Designing a Minibinder for a DUF3343 Protein

The target is a DUF3343 domain-containing protein from Clostridiaceae, and the sequence used here may be just one domain of it. Its binding site combines a helical face carrying several polar side chains, a largely hydrophobic patch of strands and a short stretch of loop.

Target sequence: MEEFYLLTFKNTHDAIGCEKLLKEKKLMLQIMPTPTSMTKSCGISIKVSKESIEEIKALINRNELSVKVIYLYIERQFTVINIDK

Starting minibinder, 94 residues: GLSARERAEEDARVYDRLVRIWARIIRREARRGGDPEVLRSWIRNWRRRRRKRNAALAFLRRNYGDFEFEPEEEGEEELDDEEFEAEARRLLAQ

Predicted complex (target, then binder):
Amino acid sequence: MEEFYLLTFKNTHDAIGCEKLLKEKKLMLQIMPTPTSMTKSCGISIKVSKESIEEIKALINRNELSVKVIYLYIERQFTVINIDK
Amino acid sequence: GLSARERAEEDARVYDRLVRIWARIIRREARRGGDPEVLRSWIRNWRRRRRKRNAALAFLRRNYGDFEFEPEEEGEEELDDEEFEAEARRLLAQ
């Protein structure tokens, strides 16, 4: 079954900034429409691989990315991931 | 706050980026043999963003002269709006 992380954003500027930074760092990403169940989020989300998530969390903790929520997609369900320091 | 000129410039940049993003999303879904209703909805989103960008550009041209986008970053994909609109019409005709 497919497993990945989905990054959601408060606004379009944060999503575009995230796409740019992840491309600069050569991390695999795929832009996709935000699932409709994830209300109050920008309509653009970024799918990232499991291998990249720890680096992405580090970028968030250094305030280099502004991410609203990280979801884990596993067993066809999204689960919110706590961004602990 | 931002002046009317600065707001229109920012709108043009943001909507131009969204036009490129939605075109990529639509092409990817079409290659997968995607649901026609989904494609129609996303093409509507692309057309809406294009109209908003073009309105901002028209406002800038009318009131302040021409606006130039910043040079694209290396690796950014080029998009021909008219070519994509023709592609969108073909997708919707299926």
């Amino acid at each position: 079954m497919e497993e990945f992380y989905l990054l959601t954003f408060k606004n379009t500027h944060d999503a575009i900034g995230c796409e740019k930074l992840l491309k600069e760092k050569k991390l695999m990403l795929q832009i996709m429409p935000t699932p409709t169940s994830m209300t109050k989020s920008c309509g653009i989300s970024i799918k990232v691989s499991k291998e990249s998530i720890e680096e992405i969390k580090a970028l968030i903790n250094r305030n280099e990315l502004s991410v609203k929520v990280i979801y884990l997609y596993i067993e066809r369900q999204f689960t919110v991931i706590n961004i602990d320091k | 706050g931002l002046s009317a000129r600065e707001r229109a410039e920012e709108d043009a940049r943001v909507y131009d980026r969204l036009v490129r993003i939605w075109a990529r999303i639509i092409r990817r879904e079409a290659r997968r043999g995607g649901d026609p209703e989904v494609l129609r909805s996303w093409i509507r989103n692309w057309r809406r963003r294009r109209r908003k960008r073009n309105a901002a550009l028209a406002f800038l041209r009318r009131n302040y002269g021409d606006f130039e986008f910043e040079p694209e970053e290396e690796g950014e994909e080029e998009l021909d709006d008219e070519e994509f609109e023709a592609e969108a019409r073909r997708l919707l005709a299926q």

On the target, the helical face comprises Thr12, His13, Ile16, Glu19 and Lys23. The strands supply Gln30, Ile31, Met32, Pro33 and Ile44, and the loop supplies Cys42 and Gly43. Each candidate is compared with the baseline, the best design so far. All structures and binding effects described here are computed predictions, not laboratory measurements.

The first candidate has lysine in place of Arg24, a residue of the binder's first helix that forms a salt bridge with target Glu19 and lies near the like charge of Lys23. From what the model says, the replacement likely has little effect on binding, so the baseline stands. Lysine loses the bridge, but binder Glu76 gains one with target Lys23, which may compensate.

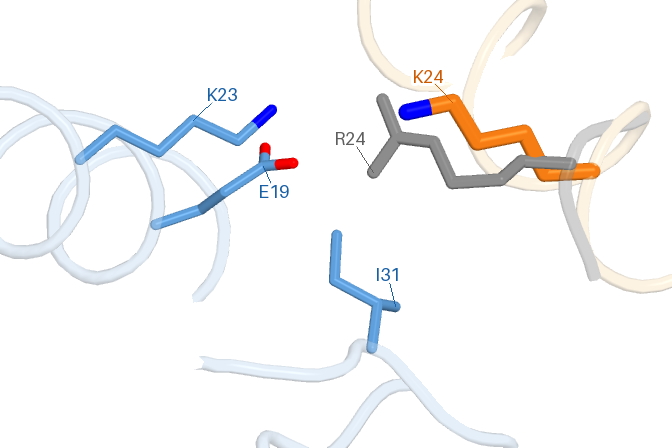
Lysine (orange) in place of binder Arg24 (gray), with target Glu19, Lys23 and Ile31 in blue. Throughout, dashed lines are the polar contacts of just the one model drawn; some don't hold up in repeat predictions, and the text doesn't count them.

Next comes phenylalanine in place of Ile25, which rests against target Ile31, Met32 and Pro33. According to the structural model, this greatly increases binding, and the candidate becomes the baseline. The ring keeps those contacts and reaches target Ile44, probably filling the hydrophobic patch more completely. Along the same helix, Asp11 and Tyr15 now engage target His13 and Val14 meets Ile16, while Trp22 leaves target Pro33 and Arg24 loses its bridge.

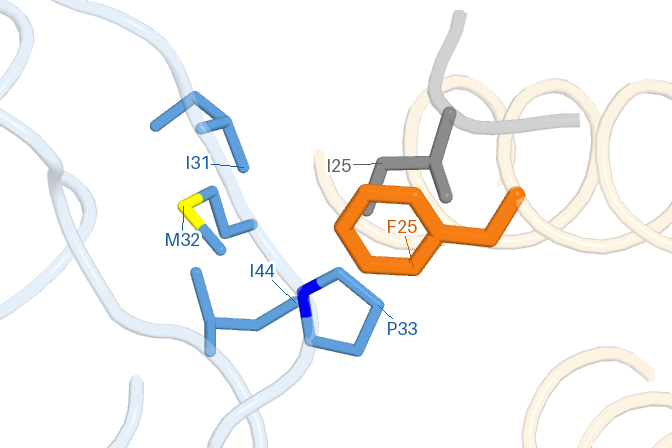
Phenylalanine in place of Ile25, with target Ile31, Met32, Pro33 and Ile44.

Leucine in place of Phe25 alters the side chain covering those four strand residues. Once it is introduced, the design is predicted to become a far weaker binder, and phenylalanine stays. Leucine reaches only Pro33, and binder Tyr15 parts from target His13. Hydrophobicity alone seems insufficient without the ring's size and shape.

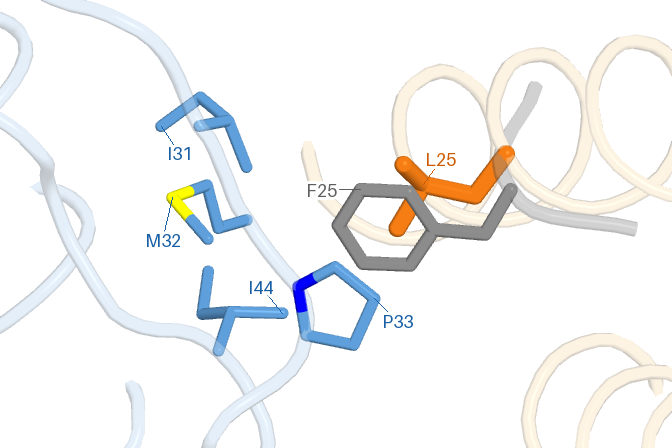
Leucine in place of Phe25, with target Ile31, Met32, Pro33 and Ile44.

Another first-helix candidate has asparagine in place of Arg17, which lies against target Ile16 and pairs with Glu19, close to Lys23. The computed verdict on binding is strongly unfavorable, and arginine is retained. The model cannot place this variant reliably, so its contacts are unknown. A short, neutral side chain plausibly supplies neither the packing nor the salt bridge.

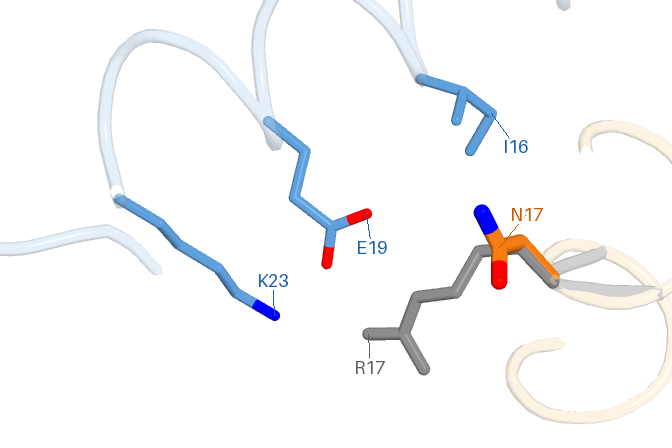
Asparagine in place of Arg17, laid onto the baseline's pose, with target Ile16, Glu19 and Lys23.

In the binder's second helix, arginine is tried in place of Asn45, which has no stable contact with the target. This candidate is expected to bind more avidly than the baseline, and it is carried forward. Arginine only grazes target Gly43, too little to explain the gain.

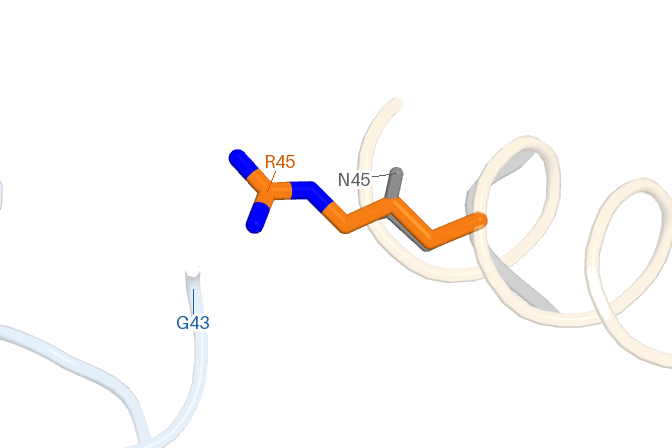
Arginine in place of Asn45, with target Gly43.

Two replacements now arrive together: alanine in place of Leu18, which presses on target Thr12, Ile16 and Ile44, and aspartate in place of Glu72, a loop residue with no lasting target contact. The pair improves predicted binding, and both enter the baseline. Alanine merely brushes those three residues, and Asp72 remains unengaged. However, binder Val14 and Tyr15 now reach target Thr12, and Arg45 hydrogen-bonds to the backbone of target Cys42. A smaller side chain may let the first helix settle closer, although neither replacement can be credited alone.

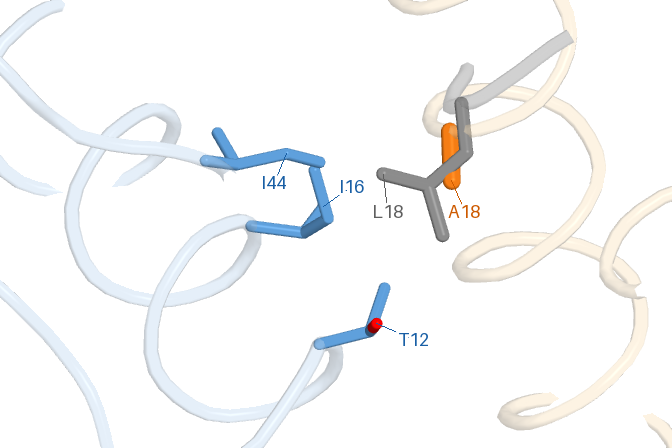
Alanine in place of Leu18, with target Thr12, Ile16 and Ile44.

Tyrosine in place of Arg45 changes the residue that makes this backbone hydrogen bond. The model suggests that binding stays about the same, and arginine remains. Tyrosine finds no stable contact, so neither the bond nor the positive charge appears essential.

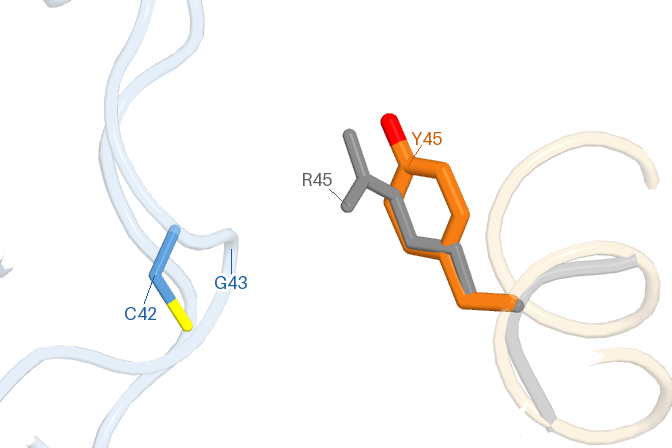
Tyrosine in place of Arg45, with target Cys42 and Gly43.

The next candidate has methionine in place of Arg24, which by now only skims target Ile31. In the structural model, this leaves binding essentially unaffected, and it is not adopted. Methionine touches Ile31 just as lightly, as would suit a tolerant position at the rim of the interface.

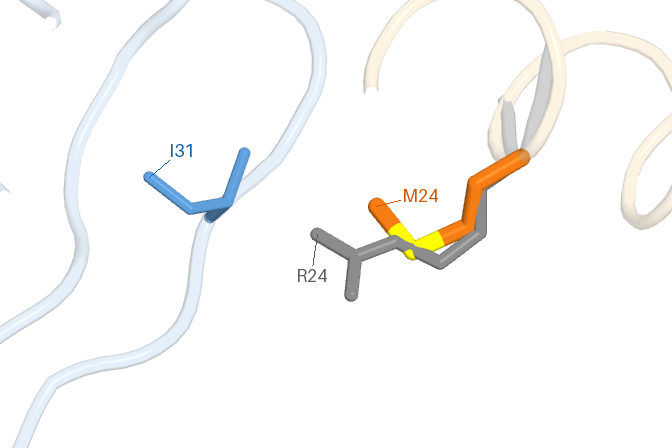
Methionine in place of Arg24, with target Ile31.

Isoleucine in place of Tyr15 is combined with tyrosine in place of Glu73. Tyr15 lies against target Thr12 and His13, while Glu73, in a loop, grazes target Lys23. With both introduced, the modelled binder is neither appreciably tighter nor weaker, and the baseline holds. Ile15 makes no stable contact and Arg45 loses its hydrogen bond, but Tyr73 settles against target Glu19 and Lys23. One like-charge encounter disappears (binder Arg17 with Lys23) and another appears (binder Glu76 with Glu19). Gains and losses may cancel.

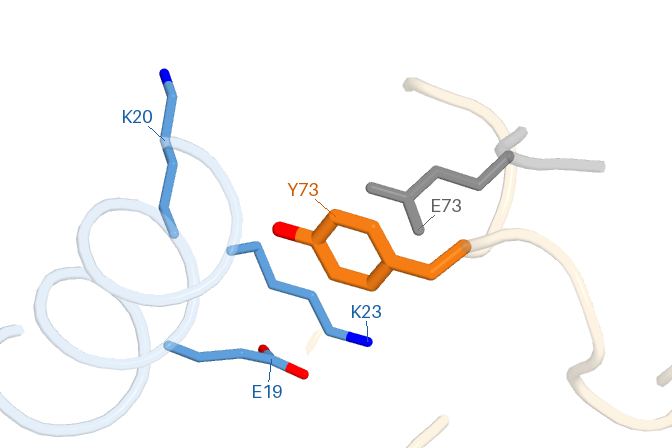
Tyrosine in place of Glu73, with target Glu19, Lys20 and Lys23.

Proline is then put in place of Phe25, which in this baseline covers target Ile31, Met32 and Pro33. The predicted effect on binding is strongly unfavorable, and the candidate is set aside. Only the Pro33 contact survives at this position, while binder Ile21 leaves target Ile44 and Arg45 loses its hydrogen bond. As with leucine, lost coverage is the likely cause. Proline, lacking a backbone amide hydrogen, may also distort the helix.

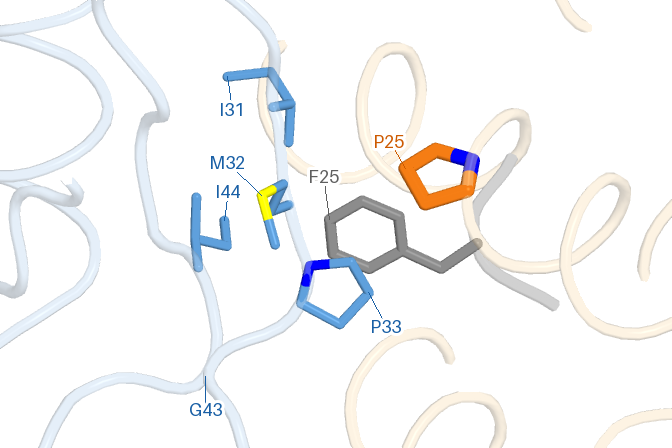
Proline in place of Phe25, with target Ile31, Met32, Pro33, Gly43 and Ile44.

Another pair puts leucine in place of Asp11, which hydrogen-bonds to target His13, and serine in place of Trp42, which reaches from the second helix to target Pro33. This design is expected to bind less avidly than the baseline and is dropped. Neither new residue holds a contact, and binder Tyr15 and Arg45 lose target His13 and Cys42, respectively. Either replacement, or both, could be responsible.

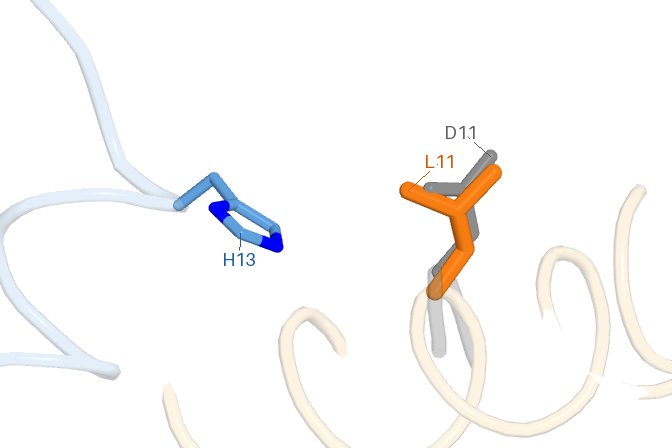
Leucine in place of Asp11, with target His13.

Tyrosine is tried in place of Ala18, which lightly touches target Thr12, Ile16 and Ile44. In this binder it impairs predicted binding, so alanine stays. The ring contacts Thr12 and Ile44, and the new residue hydrogen-bonds to the backbone of target Cys42, so the contacts alone do not explain the decline. Bulk here may hinder the helix from seating, which would also fit the earlier result when leucine was removed.

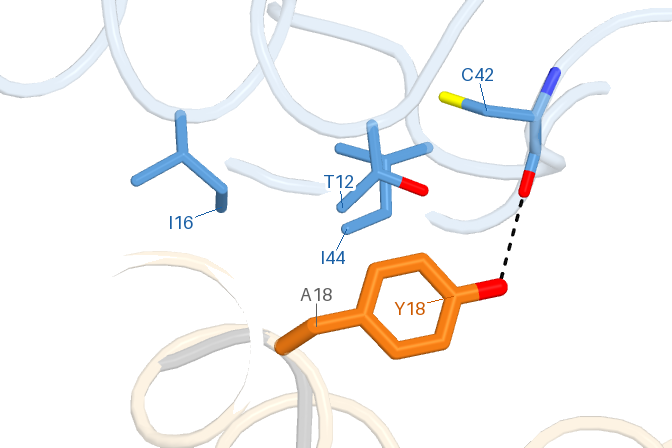
Tyrosine in place of Ala18, with target Thr12, Ile16, Cys42 and Ile44.

Farther along the first helix, lysine goes in place of Arg28, which just reaches target Gln30. The model indicates that binding is likely little changed, and the baseline is kept. Lysine has no persistent contact, suggesting that the light touch contributes little.

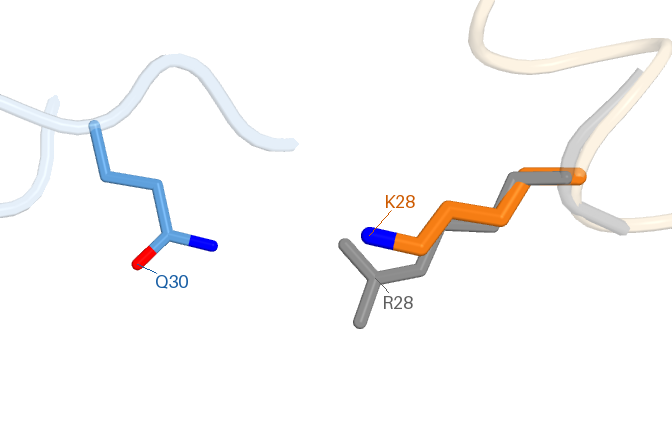
Lysine in place of Arg28, with target Gln30.

Lysine in place of Arg17 alters the residue that lies on target Ile16 and bridges to Glu19 near Lys23. According to the structural model, binding is largely unaffected, and arginine stays. Lysine reproduces all these interactions. Taken with the asparagine result, this suggests that the position needs length and positive charge.

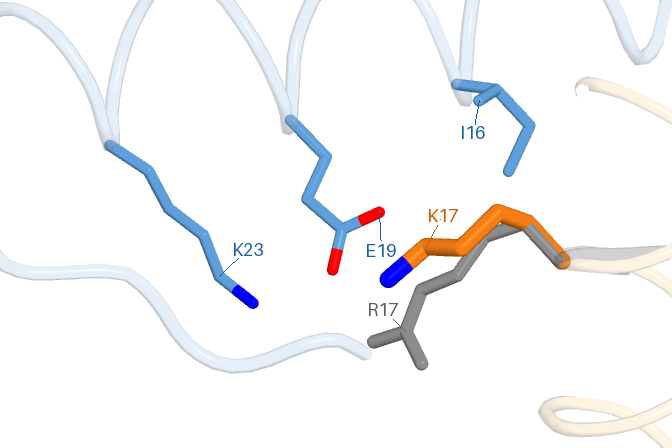
Lysine in place of Arg17, with target Ile16, Glu19 and Lys23.

The following candidate combines leucine in place of Asp11, the partner of target His13, with lysine in place of Arg17, the partner of target Ile16 and Glu19. Once both are introduced, the design is predicted to be a weaker binder, and neither is kept. Lysine again preserves its contacts, but leucine cannot make the His13 hydrogen bond, and binder Tyr15 and Arg45 again lose His13 and Cys42. Because Lys17 alone is neutral, Leu11 is the likely cause.

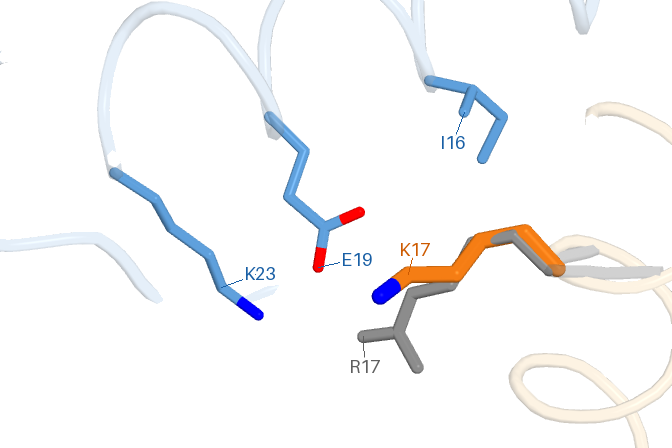
Lysine in place of Arg17 in the paired candidate, with target Ile16, Glu19 and Lys23.

Lysine is also tried in place of Arg45, the hydrogen-bond donor to the backbone of target Cys42. The computed call on binding is neutral, and the baseline stands. Like tyrosine, lysine makes no stable contact yet matches arginine, leaving the advantage over asparagine unexplained.

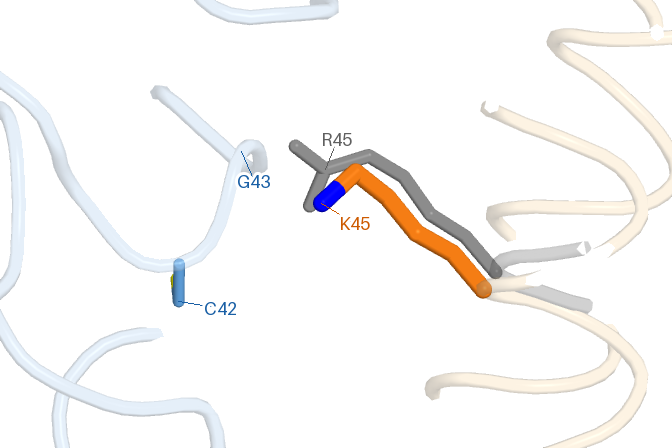
Lysine in place of Arg45, with target Cys42 and Gly43.

The best design therefore carries Ala18, Phe25, Arg45 and Asp72. It is predicted to bind far better than the starting design, and its interface is modelled with confidence.

Final sequence: GLSARERAEEDARVYDRAVRIWARFIRREARRGGDPEVLRSWIRRWRRRRRKRNAALAFLRRNYGDFEFEPDEEGEEELDDEEFEAEARRLLAQ

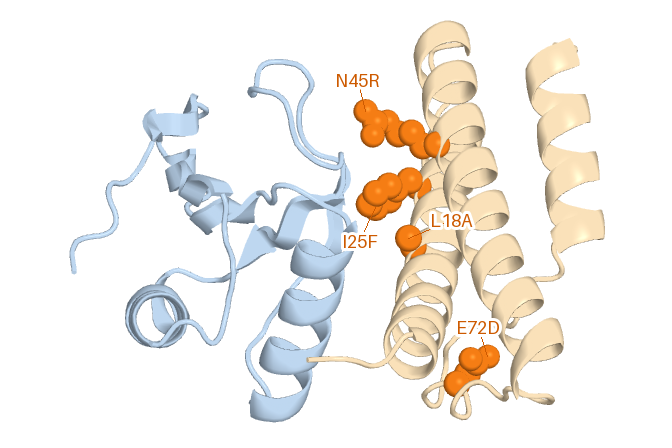
The final complex, with the target pale blue, the binder pale orange and the side chains that differ from the start as orange spheres.

Against this target, the predictions favor a helix that spans both the strand patch and the helical face. They favor phenylalanine at binder position 25 over target Ile31, Met32 and Pro33, a long cationic side chain at 17 for target Ile16 and Glu19, and a hydrogen-bonding residue such as aspartate at 11 for target His13. A small residue seems preferable at 18. Binder Val14, Tyr15, Ile21, Trp22 and Trp42 provide the surrounding packing, though none is tested alone. Arginine, lysine and tyrosine serve about equally at 45, and positions 24 and 28 tolerate the replacements tried. The predictions argue against isoleucine, leucine or proline at 25, asparagine at 17, tyrosine at 18 and, most likely, leucine at 11.